Designing a minibinder for NAD(P)H-quinone oxidoreductase subunit O

The target is NAD(P)H-quinone oxidoreductase subunit O from Thermosynechococcus vestitus.

Target sequence: MAIKKGDLVKVVAEKLANSLEALASDHRYPPYLFEGRGEVVDIRGDYAQIKFPVPTPTVWLRLDQLEVAQ

Starting binder, 76 residues: GNYYYYEILDQKFIKDGKYTIAVAYVVYPGEDEDEPDELYYNLFLVDGDEYGPANWFIKNEKKATKLAKHILKRLQ

Structure prediction before any mutation:
Amino acid sequence: MAIKKGDLVKVVAEKLANSLEALASDHRYPPYLFEGRGEVVDIRGDYAQIKFPVPTPTVWLRLDQLEVAQ
Amino acid sequence: GNYYYYEILDQKFIKDGKYTIAVAYVVYPGEDEDEPDELYYNLFLVDGDEYGPANWFIKNEKKATKLAKHILKRLQ
């Protein structure tokens, strides 16, 4: 299913864990990335801009590490 | 730990096409008076004055720069 602007998404932890991004970060990420759903507010190339329900800026994550959340 | 509040101490910009990534050296203050501050490289997609985090907690500038170039390639 293709992710689009307005969708609610979750991070797929397994796909993130085996990535260059995770390796660079020693597998450390802000916990709020994994604690709920985020809303897609923009898409650029392979990246989505996600608003999580926390008082932080919107973040950029790879589309292939996200799934539509229900 | 503190995952929300940091200060950018120094940064460099890598531009490729219409996108720019800041490779930023950041400090996360310790949560307690006895807890040391933590220092990392974070990556931000930069649009004017707006910084959008794209990666976090990288210990090595060379790794951060390499990842920044990888991200820029995939934003195209």

The target's site includes a hydrophobic patch around Tyr29, Pro30 and Leu33, a strand bearing Trp60, and charged residues such as Arg28, Arg44 and Asp46. All structures and outcomes here are computed, with no experimental confirmation. Each trial alters the reference, the best binder so far. Residues belong to the binder unless assigned to the target.

Problem: Compared with the reference, does glycine 52 to tyrosine improve predicted binding?

Solution: No, predicted binding declines. Gly52, in the fourth strand, only grazes target Thr58 and Trp60. Tyrosine rests against that threonine, but hydrogen bonds to target Ser25 and a salt bridge to target Arg44 disappear, suggesting that its bulk shifts the binder.

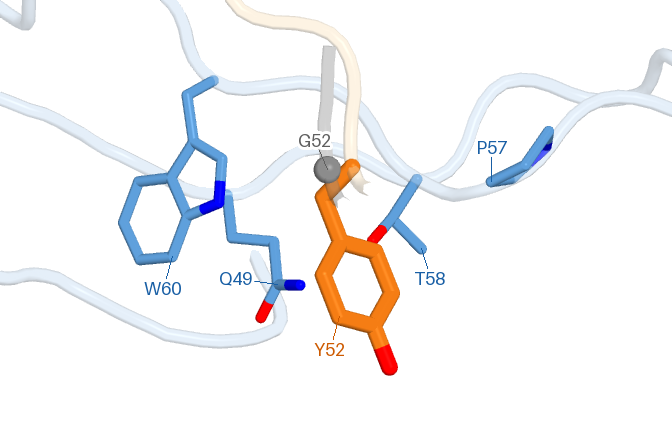
Glycine 52 to tyrosine near target Thr58 and Trp60, with the old residue gray, the new orange and the target blue. The close-ups each come from a single predicted structure, whose polar contacts are dashed; the discussion ignores those that don't recur across predictions.

Problem: With alanine 54 to tryptophan and histidine 70 to glutamate, is modelled binding tightened or loosened?

Solution: Slightly loosened, by the look of the prediction. On the fourth strand, Trp54 meets target Tyr47 and Trp60, where alanine made little contact, while helix position 70 stays against target Leu20. Glu38 and Tyr40 lose their bonds to target Arg28, perhaps outweighing that gain. Neither substitution can be blamed alone.

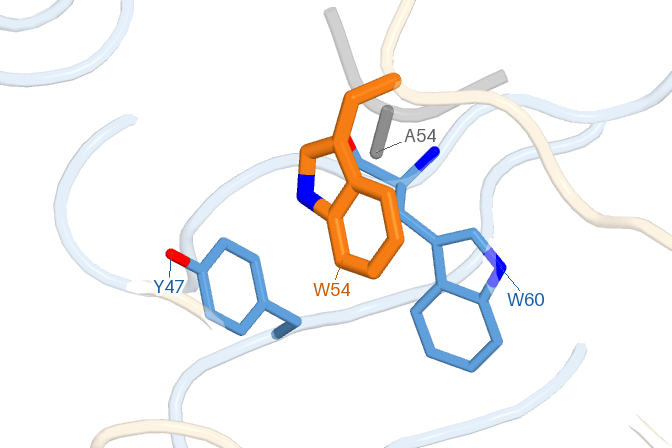
Alanine 54 to tryptophan beside target Tyr47 and Trp60.

Problem: What would you expect from proline 53 to threonine with asparagine 55 to alanine?

Solution: Expect stronger binding; the pair enters the reference. Thr53 keeps proline's backbone hydrogen bond with target Trp60 and adds one with target Thr58. Ala55 gives up asparagine's bonds to target Glu21 and Ser25. Threonine has the backbone NH that proline lacks, so better strand pairing is plausible, though neither substitution is tested alone.

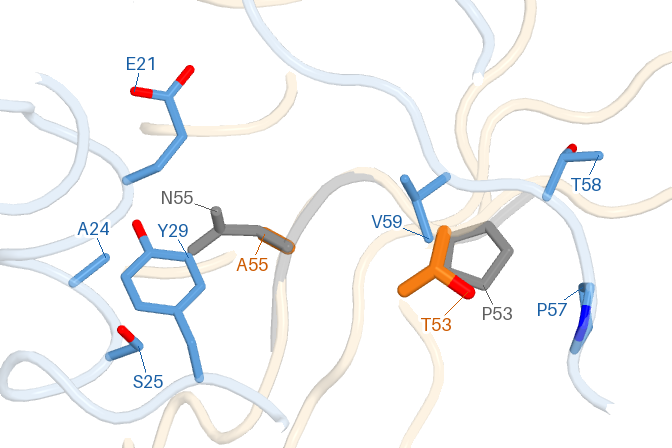
Proline 53 to threonine and asparagine 55 to alanine, near target Glu21, Ser25 and Thr58.

Problem: Could tyrosine 51 to isoleucine cost the binder some predicted grip?

Solution: No, the modelled grip stays about as before. Both side chains merely brush target Pro57, so this strand position seems to contribute little.

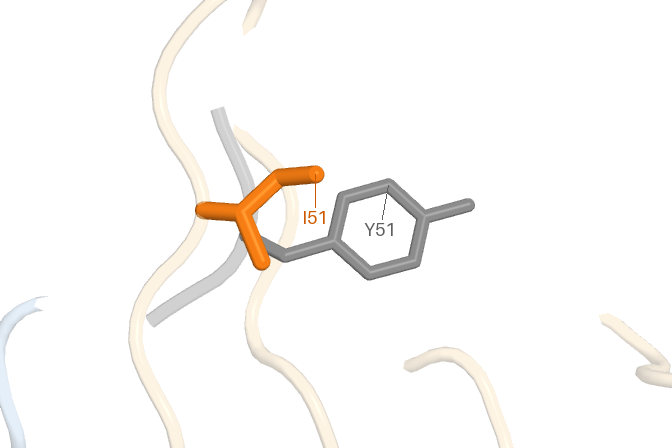
Tyrosine 51 to isoleucine, with no target residue close enough to draw.

Problem: Any predicted penalty from glycine 52 to glutamate with arginine 74 to glutamate?

Solution: Yes, a computed penalty. Glu52 adds hydrogen bonds to target Gln49 and Trp60. In the helix, Glu74 pairs with target Arg62 but faces a like charge in target Asp46, arginine's former partner. The salt bridge to target Arg44 also goes, as it does with Tyr52. Either substitution could be responsible.

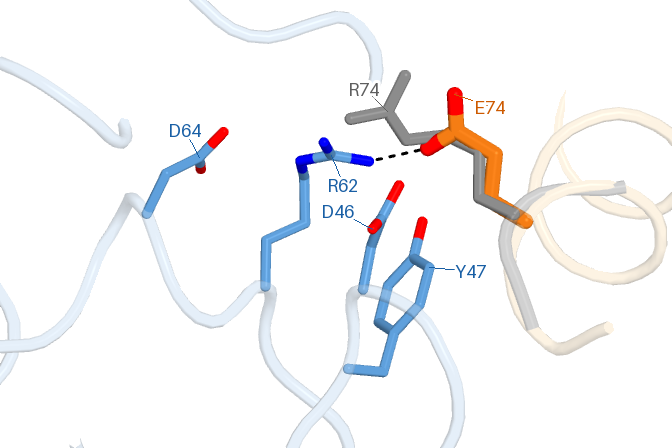
Arginine 74 to glutamate among target Asp46, Tyr47, Arg62 and Asp64.

Problem: Does tyrosine 6 to phenylalanine improve predicted binding over the reference?

Solution: No, predicted binding declines sharply. The loop residue Tyr6 only skims target Pro57, yet without its hydroxyl the binder cannot be placed reliably. The contacts do not explain this.

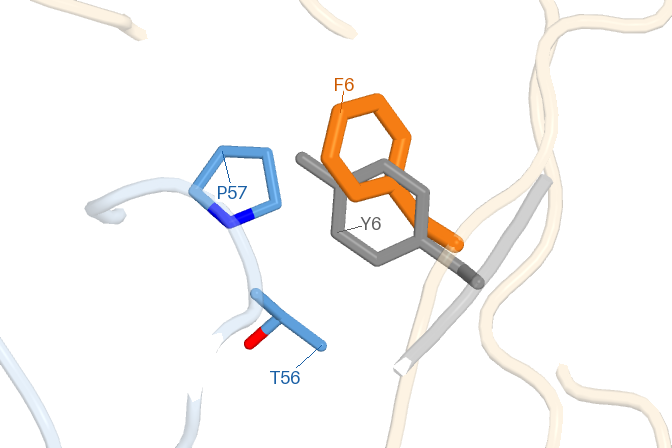
Tyrosine 6 to phenylalanine near target Thr56 and Pro57, with the old binder overlaid on the new pose.

Problem: With tyrosine 3 to aspartate and leucine 45 to asparagine, does modelled binding tighten or loosen?

Solution: Seemingly neither, in the prediction. Loop position 3 trades contact with target Pro30 for a salt bridge to target Arg28, possibly an even exchange. On the third strand, Asn45 lies against target Trp60 as leucine does.

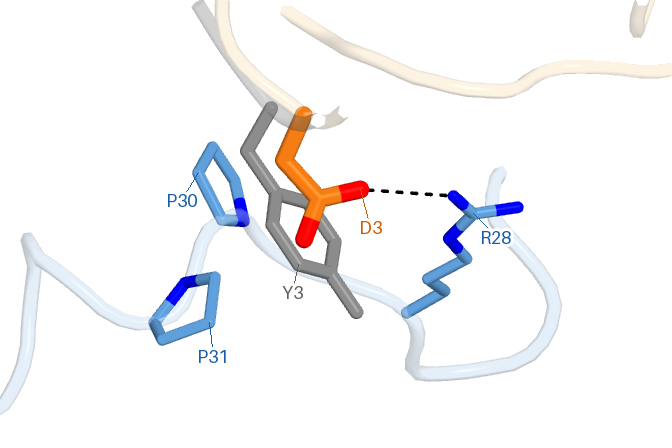
Tyrosine 3 to aspartate beside target Arg28, Pro30 and Pro31.

Problem: What would you expect from tyrosine 40 to glutamate?

Solution: Expect roughly unchanged binding. This third-strand position swaps its hydrogen bond to target Arg28 for a salt bridge. The cost of stripping water from the charges may cancel the benefit.

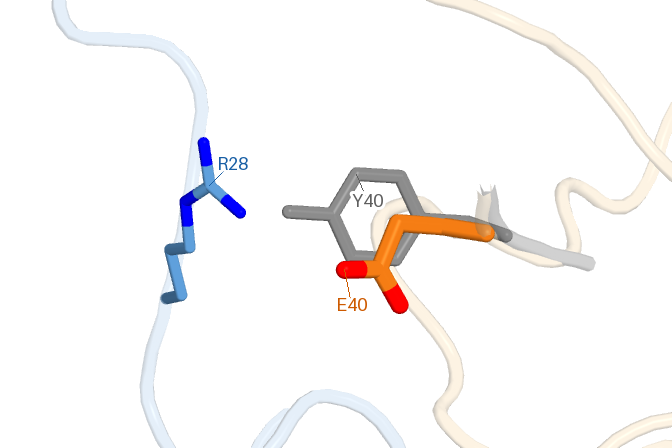
Tyrosine 40 to glutamate beside target Arg28.

Problem: Could phenylalanine 57 to asparagine cost some predicted grip?

Solution: Yes, the modelled grip loosens. From its loop, Phe57 covers target Arg28, Tyr29 and Pro30. Asparagine offers just a hydrogen bond to that arginine's backbone, apparently too little to replace the packing.

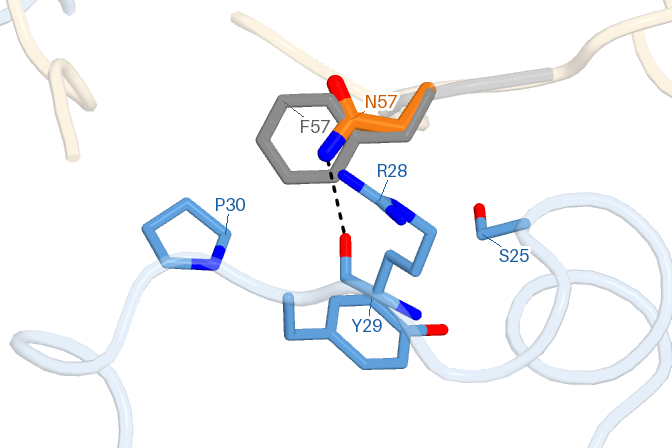
Phenylalanine 57 to asparagine near target Arg28, Tyr29 and Pro30.

Problem: Any predicted penalty from phenylalanine 57 to tyrosine?

Solution: None is computed, and no bonus either. Tyrosine covers the same target residues, suggesting that the ring matters and the hydroxyl is tolerated. The reference keeps Phe57.

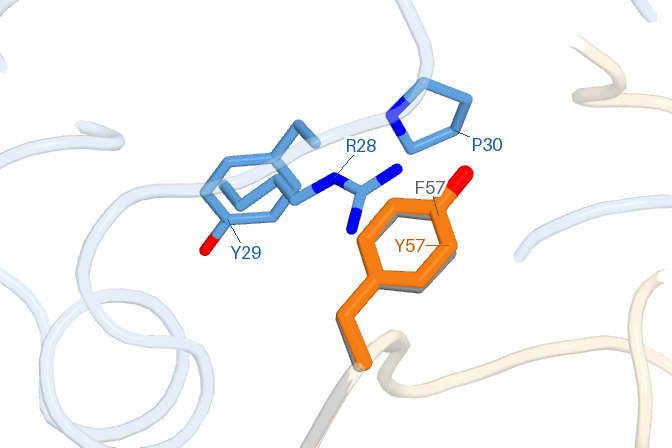
Phenylalanine 57 to tyrosine near target Arg28, Tyr29 and Pro30.

Problem: Compared with the reference, does tyrosine 4 to aspartate with phenylalanine 57 to aspartate improve predicted binding?

Solution: No, predicted binding declines. Loop position 4 largely loses its packing against target Tyr32 and Val54 through Thr56. Asp57 forms a salt bridge with target Arg28 but leaves target Tyr29 and Pro30, while Glu38 and Tyr40 lose that arginine. Either missing ring may contribute.

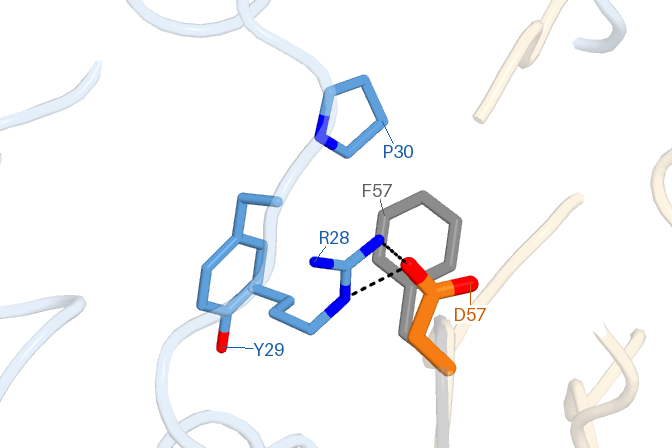
Phenylalanine 57 to aspartate near target Arg28, Tyr29 and Pro30.

Problem: With phenylalanine 57 to serine, is modelled binding tightened or loosened?

Solution: Loosened, going by the prediction. Serine hardly reaches the surface that the ring covers, and new polar contacts elsewhere apparently fail to compensate.

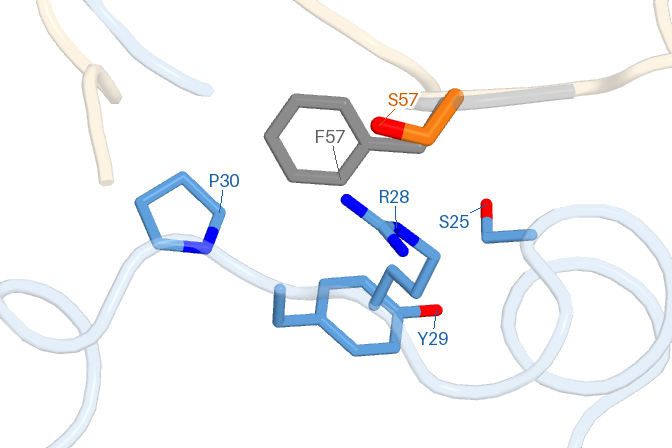
Phenylalanine 57 to serine near target Ser25, Arg28, Tyr29 and Pro30.

Problem: What would you expect from tyrosine 40 to tryptophan?

Solution: Expect slightly stronger binding; Trp40 joins the reference. The hydrogen bond to target Arg28 gives way to a glancing touch, so the contacts leave this small gain unexplained.

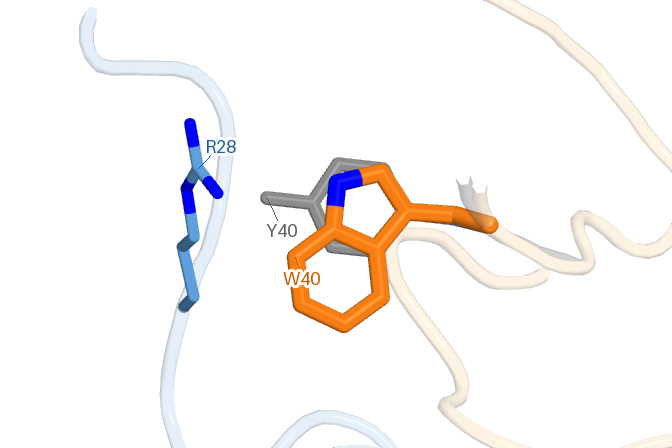
Tyrosine 40 to tryptophan beside target Arg28.

Problem: Could tyrosine 19 to asparagine cost some predicted grip?

Solution: No, the modelled grip tightens, and Asn19 joins the reference. On the second strand, tyrosine leans against target Arg44, whereas asparagine hydrogen bonds to it. A compact acceptor may suit the arginine's charged tip better than a ring does.

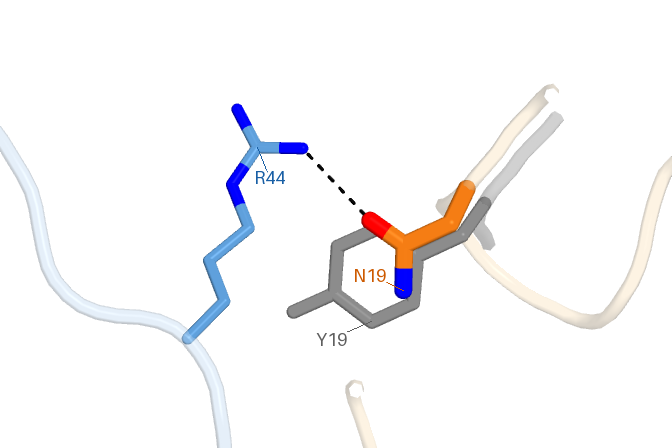
Tyrosine 19 to asparagine beside target Arg44.

Problem: Any predicted penalty from tryptophan 56 to tyrosine?

Solution: Yes, a computed penalty. The loop residue Trp56 nestles among target Tyr29, Pro30, Leu33, Val59 and Leu61. Tyrosine misses both leucines and, despite a backbone hydrogen bond to target Ser25, probably fills this hydrophobic patch too poorly.

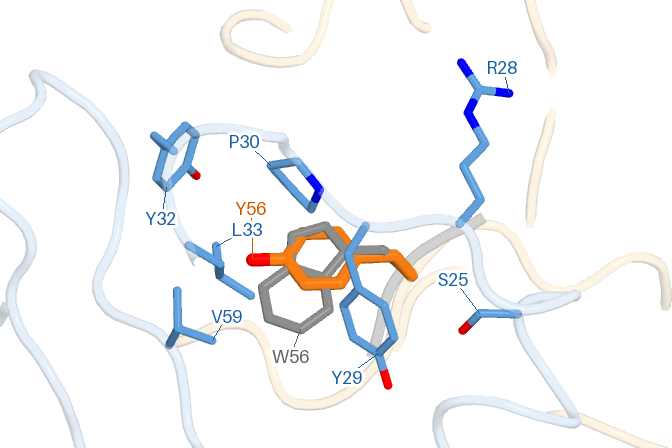
Tryptophan 56 to tyrosine among target Tyr29, Pro30, Leu33 and Val59.

Problem: Does glutamate 50 to histidine with lysine 59 to histidine improve predicted binding over the reference?

Solution: No, predicted binding is on a par. On the fourth strand, His50 reaches target Pro57 and hydrogen bonds to target Thr58, whereas glutamate has no lasting contact. Loop position 59 trades its salt bridge with target Asp26 for a hydrogen bond. The effects may cancel.

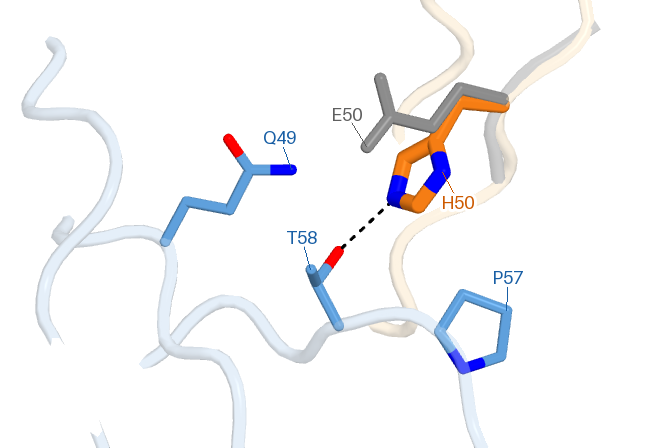
Glutamate 50 to histidine near target Gln49, Pro57 and Thr58.

Problem: With tyrosine 4 to phenylalanine and leucine 75 to tryptophan, does modelled binding tighten or loosen?

Solution: It probably loosens in the prediction. Phe4 keeps tyrosine's packing, and Trp75 on the helix adds contact with target Trp60. However, Arg74 loses its salt bridge with target Asp46 and its packing against target Tyr47. Crowding by tryptophan is possible, but neither substitution is isolated.

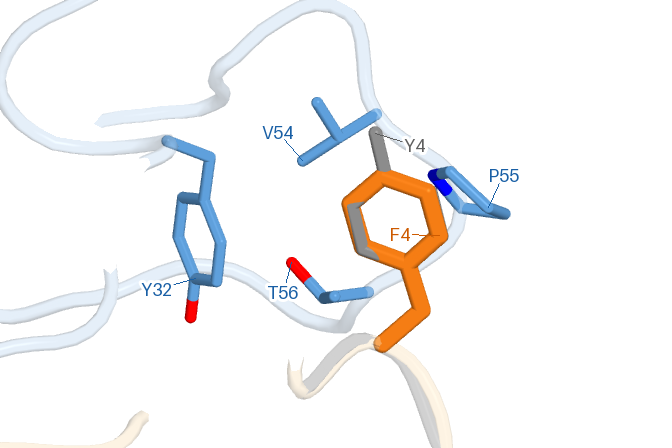
Tyrosine 4 to phenylalanine near target Tyr32, Val54, Pro55 and Thr56.

The best design carries Asn19, Trp40, Thr53 and Ala55, and its predicted binding is far better than the starting binder's.

Final sequence: GNYYYYEILDQKFIKDGKNTIAVAYVVYPGEDEDEPDELWYNLFLVDGDEYGTAAWFIKNEKKATKLAKHILKRLQ

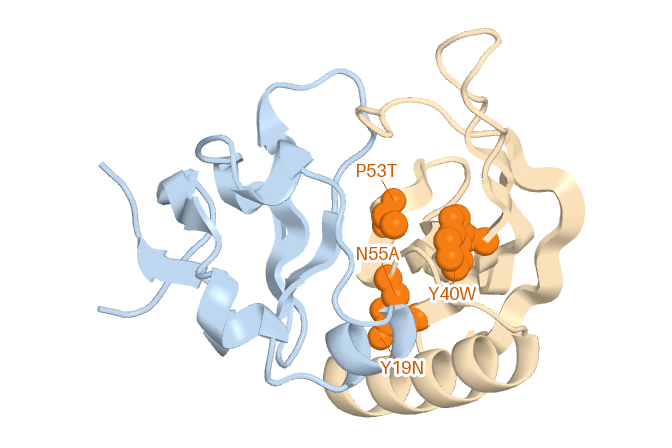
The final complex, with the target pale blue, the binder pale orange and the changed side chains as orange spheres.

The predictions favor aromatic loop residues over this target's hydrophobic patch: tryptophan at 56, phenylalanine or tyrosine at 57, and probably a ring at 4. They favor Thr53, whose backbone pairs with the target strand, together with Ala55, as well as a compact hydrogen bond partner for target Arg44 at 19 and, slightly, tryptophan at 40. They disfavor small polar residues at 57, a smaller ring at 56 and, most strongly, phenylalanine in place of Tyr6. Position 52 appears best left as glycine and, less certainly, 74 as arginine beside target Asp46.